Side-chain replacements in a minibinder against a PPOX class F420-dependent oxidoreductase

The starting design was a 93-residue minibinder that lay with its third helix against a largely helical surface of the target, a PPOX class F420-dependent oxidoreductase from unclassified Chloroflexota. All structures and binding effects described here were predicted by computation, and none was measured.

Target sequence: MADEKPSIQFSERQRAYLAYPHYAVLATLSADGSPQLSTTWFGLEGDKIVINIEKESLKARHIKRDPRVAISIPHGGRYVAIKGRAEFDENQDQTEARADLIKLGYRYYGSIEGMNQVESFGSAPRLTIYIIPEKITSVGV

Starting design: SDKIKLEFKVTLDKDGKVKIPMEGESSPAIDEFMRIANELIGMSVEDAIALARKRLAEVEGTDLSPKDKLRLRIMIEVLIHQLEDVLEKLRAQ

Predicted complex (target, then binder):
Amino acid sequence: MADEKPSIQFSERQRAYLAYPHYAVLATLSADGSPQLSTTWFGLEGDKIVINIEKESLKARHIKRDPRVAISIPHGGRYVAIKGRAEFDENQDQTEARADLIKLGYRYYGSIEGMNQVESFGSAPRLTIYIIPEKITSVGV
Amino acid sequence: SDKIKLEFKVTLDKDGKVKIPMEGESSPAIDEFMRIANELIGMSVEDAIALARKRLAEVEGTDLSPKDKLRLRIMIEVLIHQLEDVLEKLRAQ
Repeated sequence: MADEKPSIQFSERQRAYLAYPHYAVLATLSADGSPQLSTTWFGLEGDKIVINIEKESLKARHIKRDPRVAISIPHGGRYVAIKGRAEFDENQDQTEARADLIKLGYRYYGSIEGMNQVESFGSAPRLTIYIIPEKITSVGV
Repeated sequence: SDKIKLEFKVTLDKDGKVKIPMEGESSPAIDEFMRIANELIGMSVEDAIALARKRLAEVEGTDLSPKDKLRLRIMIEVLIHQLEDVLEKLRAQ
């Protein structure tokens, strides 16, 4: 059986909206299937959403068990929402995982405040996660 | 009270060599960062990245406090990010 080959792509208007660092709301699934929400930074790499989380967080445990996720990027009455699957390398080099965190902090706050924001996260191991879209919806975008 | 107070930006001189104008409040972490950043000035971007990565790997072995080690690591990581951005722009030209 052939794998489904084409990936879901963001439209030009959706890409323009996602170019701004709005805060995102991530949904992960607990063991009983109930949703858990958390606020996170996001970036856009090609047609994937990138996030960076503590490796030993509750949401990381959810994703390792069940990669089904959703993420909404709201601003005012507008949003882009993505239903998709998480991809990650649990053995990712921590220098690389931290570089991804630094890139996100820089995106949201620039160098000065970005450094201070990243310091507030401490030194715990990080995990970079790519969200592969399966369905994209948007309102006002 | 207790924030990293450091501003810097990687730029290139007319010969394509690294410059790092910077300003910050003296602290053990910032002083060590400035020493490292000064080693990169005048290098090619690629050589500067390689040395910055080497210095990043050396942070854990310093005499700095755990807090200052974390700060130094972050400052070097941001420096590497800026160097990589500059390299990407050079290769796109």

Along that helix, binder Ile74, Met75 and Val78 covered a nonpolar patch formed by target Ile102, Tyr106, Met115 and Val118. Salt bridges joined binder Arg71 to target Glu119 and binder Glu77 to target Arg98. Near the binder's N terminus, Lys3 paired with target Glu113, and Ile4 made a backbone hydrogen bond to target Asn116. Each variant was built on, and compared with, the best design so far, called the incumbent. Replacements always refer to the binder.

The first variant changed Leu70 to Phe and His81 to Leu. Leu70 had rested on target Gly122 and Ser123, and His81 on target Lys103 and Tyr106. Predicted binding was essentially unchanged, and the starting design remained the incumbent. Phe70 extended to target Arg98 and Glu119, and Leu81 added target Ile102, but binder Arg73 and Ile4 each gave up some packing, which may have offset these additions.

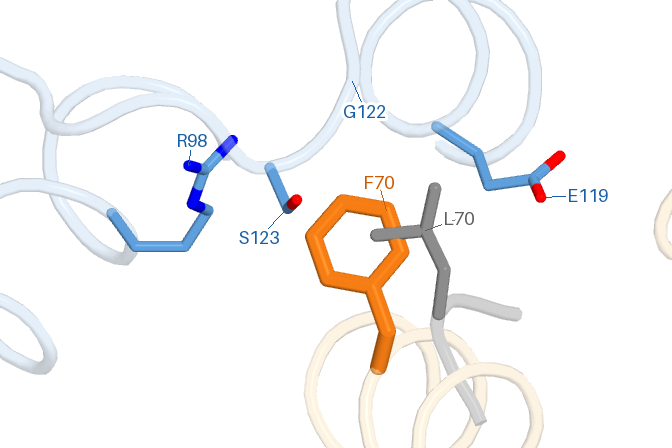
Leu70 to Phe beside target Arg98, Glu119, Gly122 and Ser123, with the old side chain in gray, the new one in orange and target residues in blue. Throughout, dashed lines are the polar contacts of just the one model drawn; a bond that most other predictions lack is treated as absent in the text.

Leu70 to Phe was next combined with Ile30 to Thr and Arg73 to Glu. Ile30, in the first helix, had no persistent contact with the target, while Arg73 lay against the like-charged target Arg98. The variant scored below the incumbent. Glu73 formed a salt bridge with Arg98, but binder Glu77 lost its own, and binder Val78 left target Ile102. The new ion pair thus seemed only to displace an existing one.

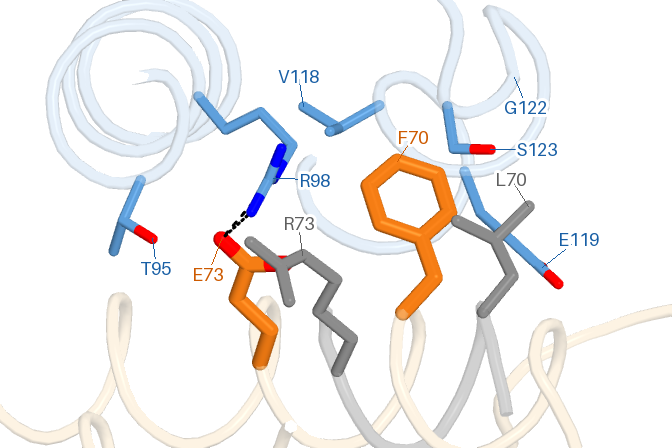
Leu70 to Phe and Arg73 to Glu near target Arg98, Glu119 and Gly122.

The replacement of Glu77 to Asn altered a residue that touched target Ile102 and formed a salt bridge with target Arg98. The result was a large predicted loss, and the binder could no longer be placed reliably. Removing the acid probably left Arg98 without a partner while still facing the positive charge of binder Arg73.

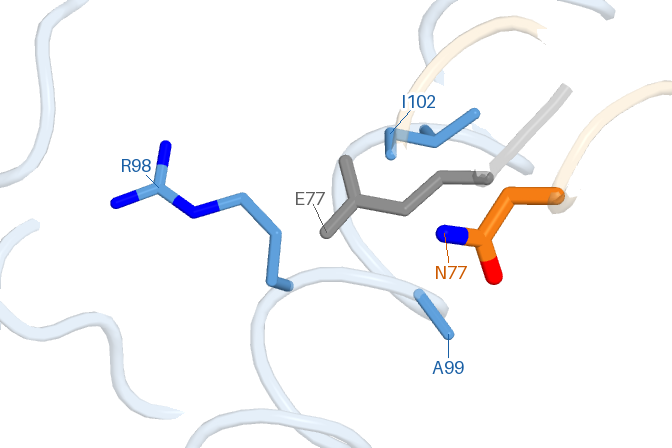
Glu77 to Asn with target Arg98, Ala99 and Ile102.

Another variant carried Leu6 to Val, Glu7 to Lys and Arg71 to Lys. In the first strand, Leu6 had grazed target Ile112 and Met115, and Glu7 had lain against Ile112; Arg71 had been paired with target Glu119. Predicted binding was greatly reduced. The strand positions kept their contacts, whereas Lys71 touched Glu119 without forming the salt bridge. That loss was a plausible cause, though this variant did not isolate it.

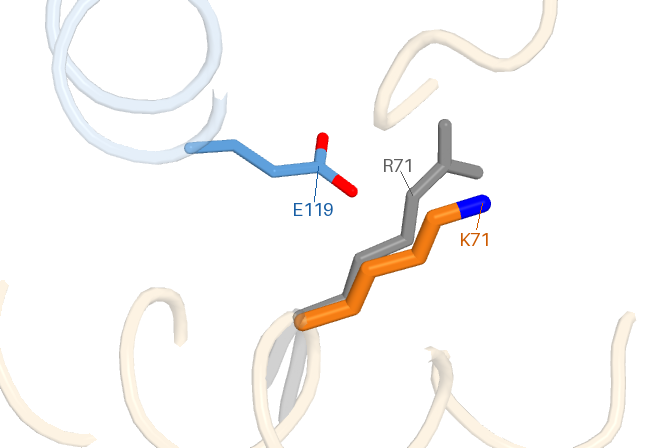
Arg71 to Lys beside target Glu119.

Glu7, the strand residue resting on target Ile112, was then changed alone to Ile. This was predicted to be neutral. Ile7 met the same target residue, suggesting that a more hydrophobic side chain offered little advantage at this edge of the interface.

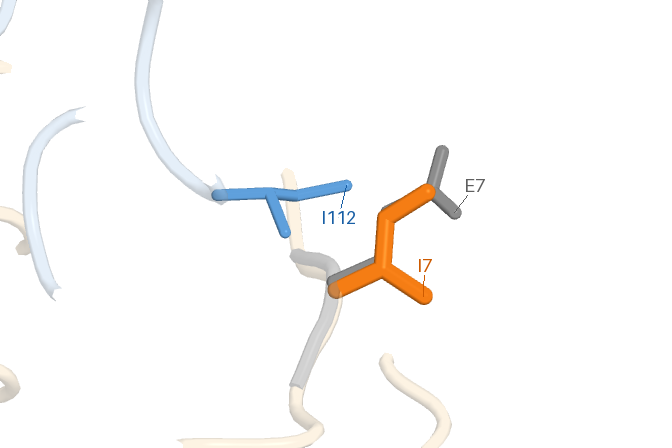
Glu7 to Ile beside target Ile112.

Arg71 to Lys was also made by itself, at the salt bridge to target Glu119. It scored far below the incumbent. Lysine again touched Glu119 without bridging to it, so this replacement was sufficient for a loss like that of the earlier triple variant. Positive charge alone was evidently inadequate, perhaps because the longer arginine, with its forked guanidinium group, could better reach and hold the carboxylate.

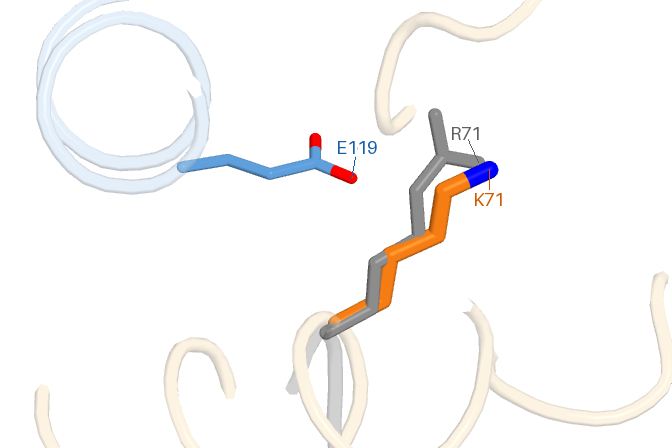
Arg71 to Lys, as a single replacement, with target Glu119.

Phe8 to Lys was paired with Gln82 to Arg. Phe8 had been seated on target Met115, and Gln82 had only brushed target Tyr106 and Ser111. The pair was predicted to impair binding severely, and no dependable binding arrangement emerged. Exchanging an aromatic ring for a charge beside methionine may have disrupted nonpolar packing, but the effect could not be separated from that of Arg82.

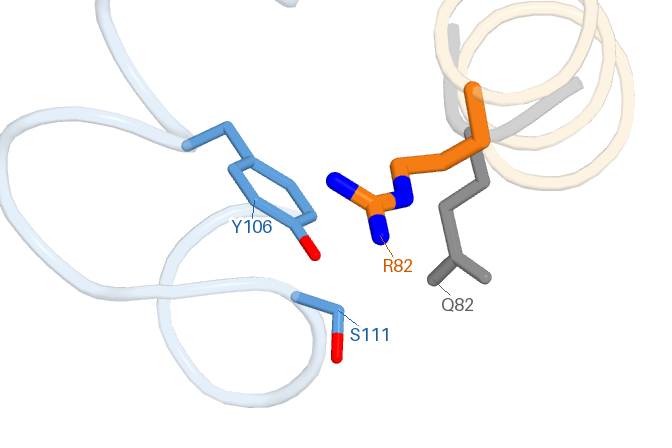
Gln82 to Arg near target Tyr106 and Ser111, with the variant superimposed on the earlier design's pose.

The next variant joined Arg73 to Glu, facing target Arg98, with His81 to Leu, over target Lys103 and Tyr106. There was a predicted loss. Leu81 again reached target Ile102, but Glu73 made only glancing contact with Arg98, and the bridge from binder Glu77 disappeared. The target arginine was left without a salt bridge, which probably outweighed the added packing.

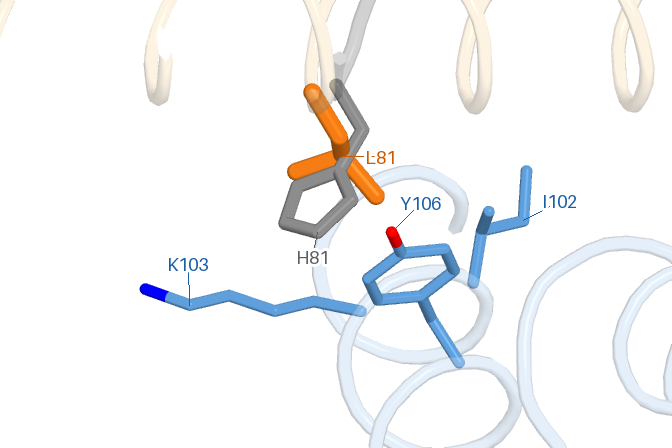
His81 to Leu with target Ile102, Lys103 and Tyr106.

Leu70 to Phe and Arg73 to Glu were then tested without other changes, at positions that had contacted target Gly122 and Ser123 and target Arg98, respectively. Predicted binding was reduced. Phe70 added target Glu119, Glu73 bridged to Arg98, and binder Glu77 kept its bridge. These apparently favorable contacts did not account for the outcome.

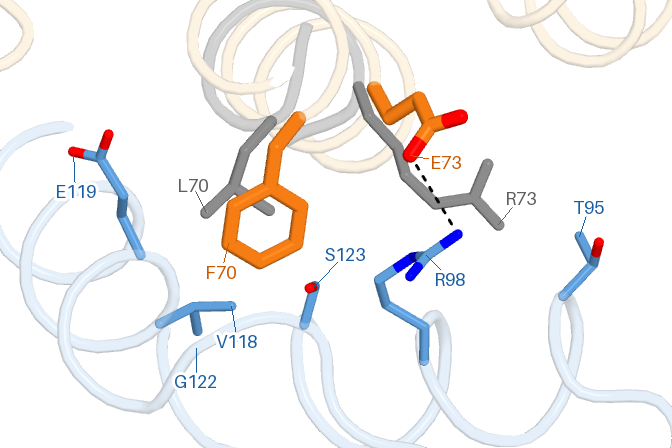
Leu70 to Phe and Arg73 to Glu with target Arg98, Val118, Glu119 and Gly122.

Ile30 to Thr was combined with Asp85 to Glu, the latter in the third helix. Neither original residue had a lasting contact with the target. Predicted binding was improved, and this variant became the incumbent, carrying both replacements forward. Thr30 still made no regular contact, while the longer Glu85 just reached target Tyr106. So slight a contact explained little, and neither replacement could be credited individually.

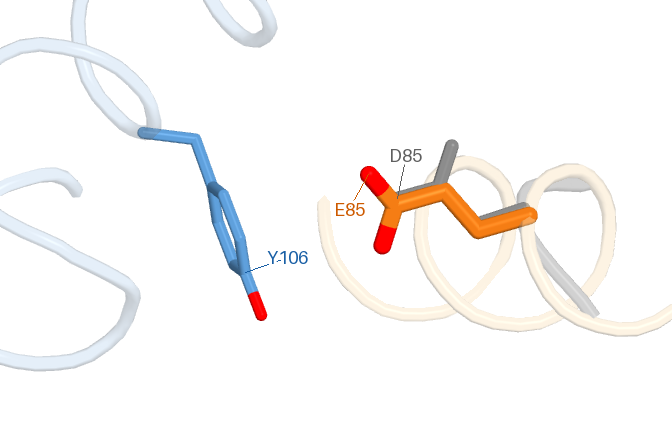
Asp85 to Glu beside target Tyr106.

On this background, Arg73 to Glu was made alone, reversing the charge next to target Arg98. The replacement was predicted to be deleterious. Glu73 failed to engage the target consistently, so the packing of Arg73 was lost with no salt bridge in return. An opposite charge nearby was apparently no guarantee of an ion pair.

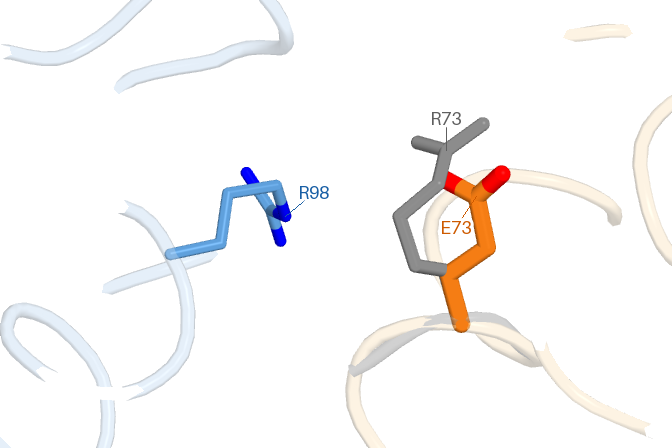
Arg73 to Glu near target Arg98.

A further variant comprised Leu70 to Phe, His81 to Leu and Val86 to Ala. In the incumbent, Leu70 touched target Glu119 and Gly122, His81 touched target Lys103 and Tyr106, and Val86 had no stable contact. It scored below the incumbent. Phe70 and Leu81 broadened their contacts and binder Glu85 hydrogen-bonded to Tyr106, but binder Arg73 and Glu77 stopped packing against target Arg98. That loss, or weaker packing within the binder around the smaller Ala86, may have been responsible.

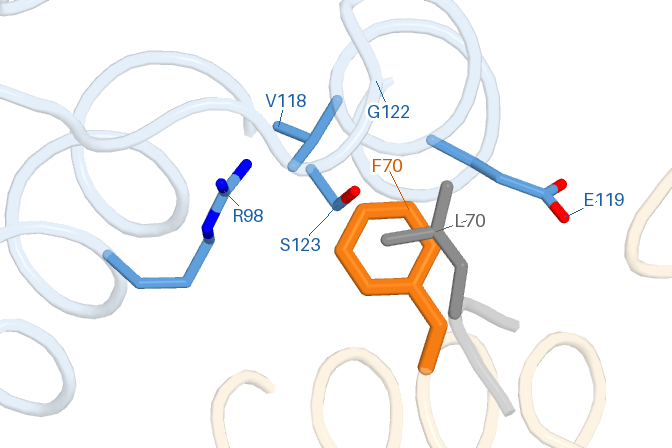
Leu70 to Phe with target Arg98, Val118, Glu119, Gly122 and Ser123.

Leu70 to Phe, Arg73 to Glu and His81 to Leu were then introduced together. The old residues had lain, in order, against target Glu119 and Gly122, against Arg98, and against Lys103 and Tyr106. The combination gave a predicted gain and became the incumbent. Phe70 now spanned target Arg98, Ile102, Val118, Glu119 and Gly122, while Leu81 kept the partners of His81. Both Glu73 and binder Glu60, from the second helix, formed salt bridges with Arg98, and binder Phe8 moved from target Met115 to Ile112. Since no earlier variant containing these replacements had helped, the benefit probably depended on their acting together in this background, with the ring settling between the target helices as the acids gathered around Arg98.

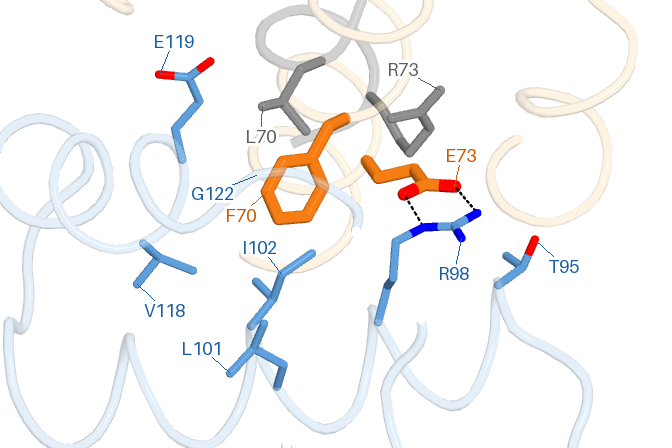
Leu70 to Phe and Arg73 to Glu with target Arg98, Ile102, Val118, Glu119 and Gly122.

The following variant changed Phe70 to Asp, Glu73 to Arg and Val78 to Phe. Phe70 had covered the surface from target Arg98 to Gly122, Glu73 had bridged to Arg98, and Val78 had rested on target Tyr106 and Ile112. The set was predicted to impair binding. The binder shifted, with Phe78 touching a wider area that included target Ile102, Met115 and Val118. Asp70 paired with Arg98 but sat near the like-charged target Glu119, and the bridges from binder positions 60 and 73 were lost. Repulsion, loss of the ring at 70 and bulk at 78 could each have contributed.

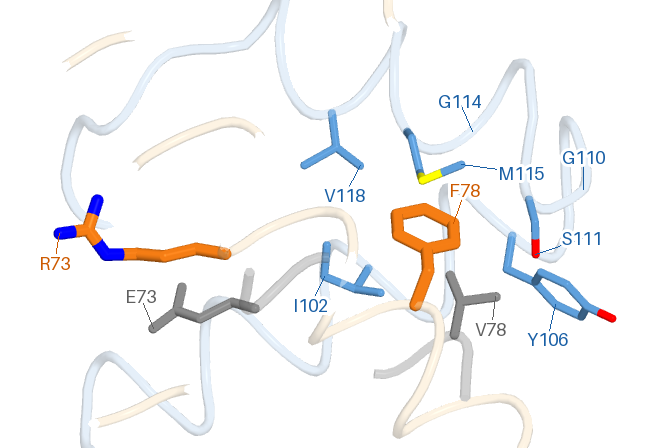
Val78 to Phe and Glu73 to Arg, with target Ile102, Tyr106, Met115 and Val118.

Glu77 to Asn was then made in the current incumbent, where Glu77 contacted target Ala99 and Ile102. The replacement was predicted to be beneficial and was retained. Asn77 kept both contacts, and binder Leu56 came to rest on target Thr95. The contrast with its large predicted loss in the starting design probably reflected the partners of target Arg98. With binder Glu60 and Glu73 now filling that role, Glu77 had become an unpaired charge against nonpolar residues, where a neutral amide would be easier to bury.

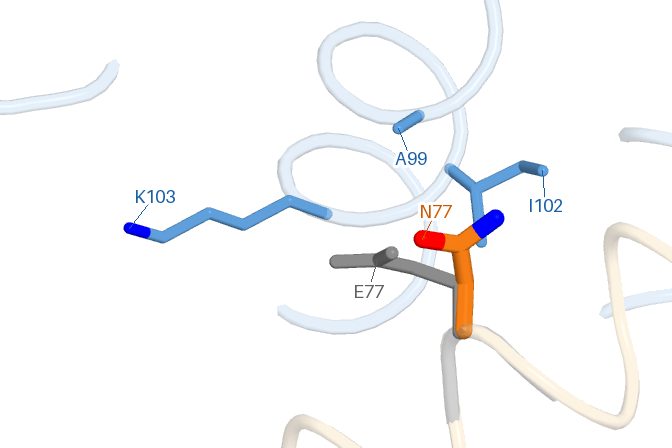
Glu77 to Asn with target Ala99, Ile102 and Lys103.

Val78 to Gly was combined with Leu81 to Met. Both original residues touched target Tyr106, with Val78 also on Ile112 and Leu81 on Lys103. Predicted binding fell sharply. Met81 preserved the leucine's contacts, but Gly78 only skimmed target Ile102, and binder Glu60 lost its salt bridge. Glycine was the likelier cause, as it removes nonpolar packing and tends to destabilize helices, although it was not tested alone.

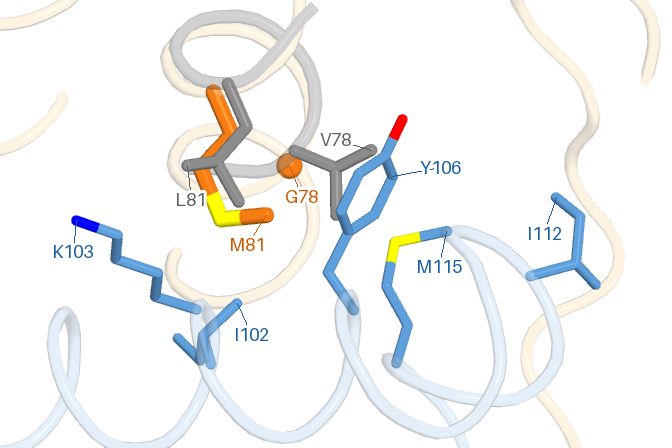
Leu81 to Met and Val78 to Gly with target Ile102, Lys103, Tyr106 and Ile112.

Arg71 to His, Glu73 to Asp and Val78 to Tyr altered the salt bridges to target Glu119 and Arg98 and the contact with target Tyr106 and Ile112, respectively. This variant scored below the incumbent. His71 offered Glu119 a hydrogen bond in place of the salt bridge, and Asp73 stayed paired with Arg98, although binder Glu60 did not. Tyr78 made extensive contacts, including a hydrogen bond to the backbone of target Tyr109. These presumably failed to compensate for the lost ion pairs, but the individual effects were unresolved.

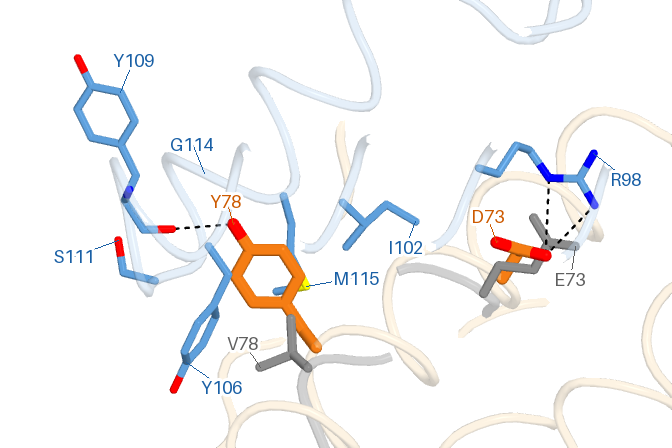
Val78 to Tyr and Glu73 to Asp with target Arg98, Ile102, Tyr106, Tyr109 and Met115.

The best design overall carried Ile30 to Thr, Leu70 to Phe, Arg73 to Glu, Glu77 to Asn, His81 to Leu and Asp85 to Glu. It scored far above the starting design, and its interface was modelled with confidence.

Final design: SDKIKLEFKVTLDKDGKVKIPMEGESSPATDEFMRIANELIGMSVEDAIALARKRLAEVEGTDLSPKDKFRLEIMINVLILQLEEVLEKLRAQ

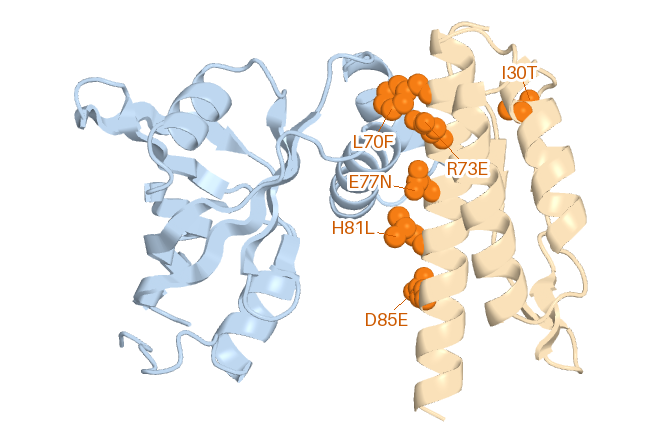
The final complex, with the target in pale blue, the binder in pale orange and side chains differing from the start as orange spheres.

Overall, the predictions favored a binder helix with a nonpolar center and a charged partner for each of target Arg98 and Glu119. Glu119 was best served by arginine at binder position 71. Arg98 was best served by Glu60 and Glu73, an arrangement seen only together with Phe70, spanning target Ile102 and Val118, and Leu81, over target Lys103 and Tyr106. Neutral Asn77 was preferred once those acids were in place. Ile74 and the medium-sized Val78 filled the center, while Ile4 and Phe8 held the edge at target Asn116 and Ile112. The predictions argued against lysine at 71, an isolated charge reversal at 73 and removal of the only acid paired with Arg98. With less certainty, since other replacements accompanied them, they also disfavored glycine or an aromatic ring at 78, aspartate at 70, histidine at 71 and new positive charges at 8 and 82.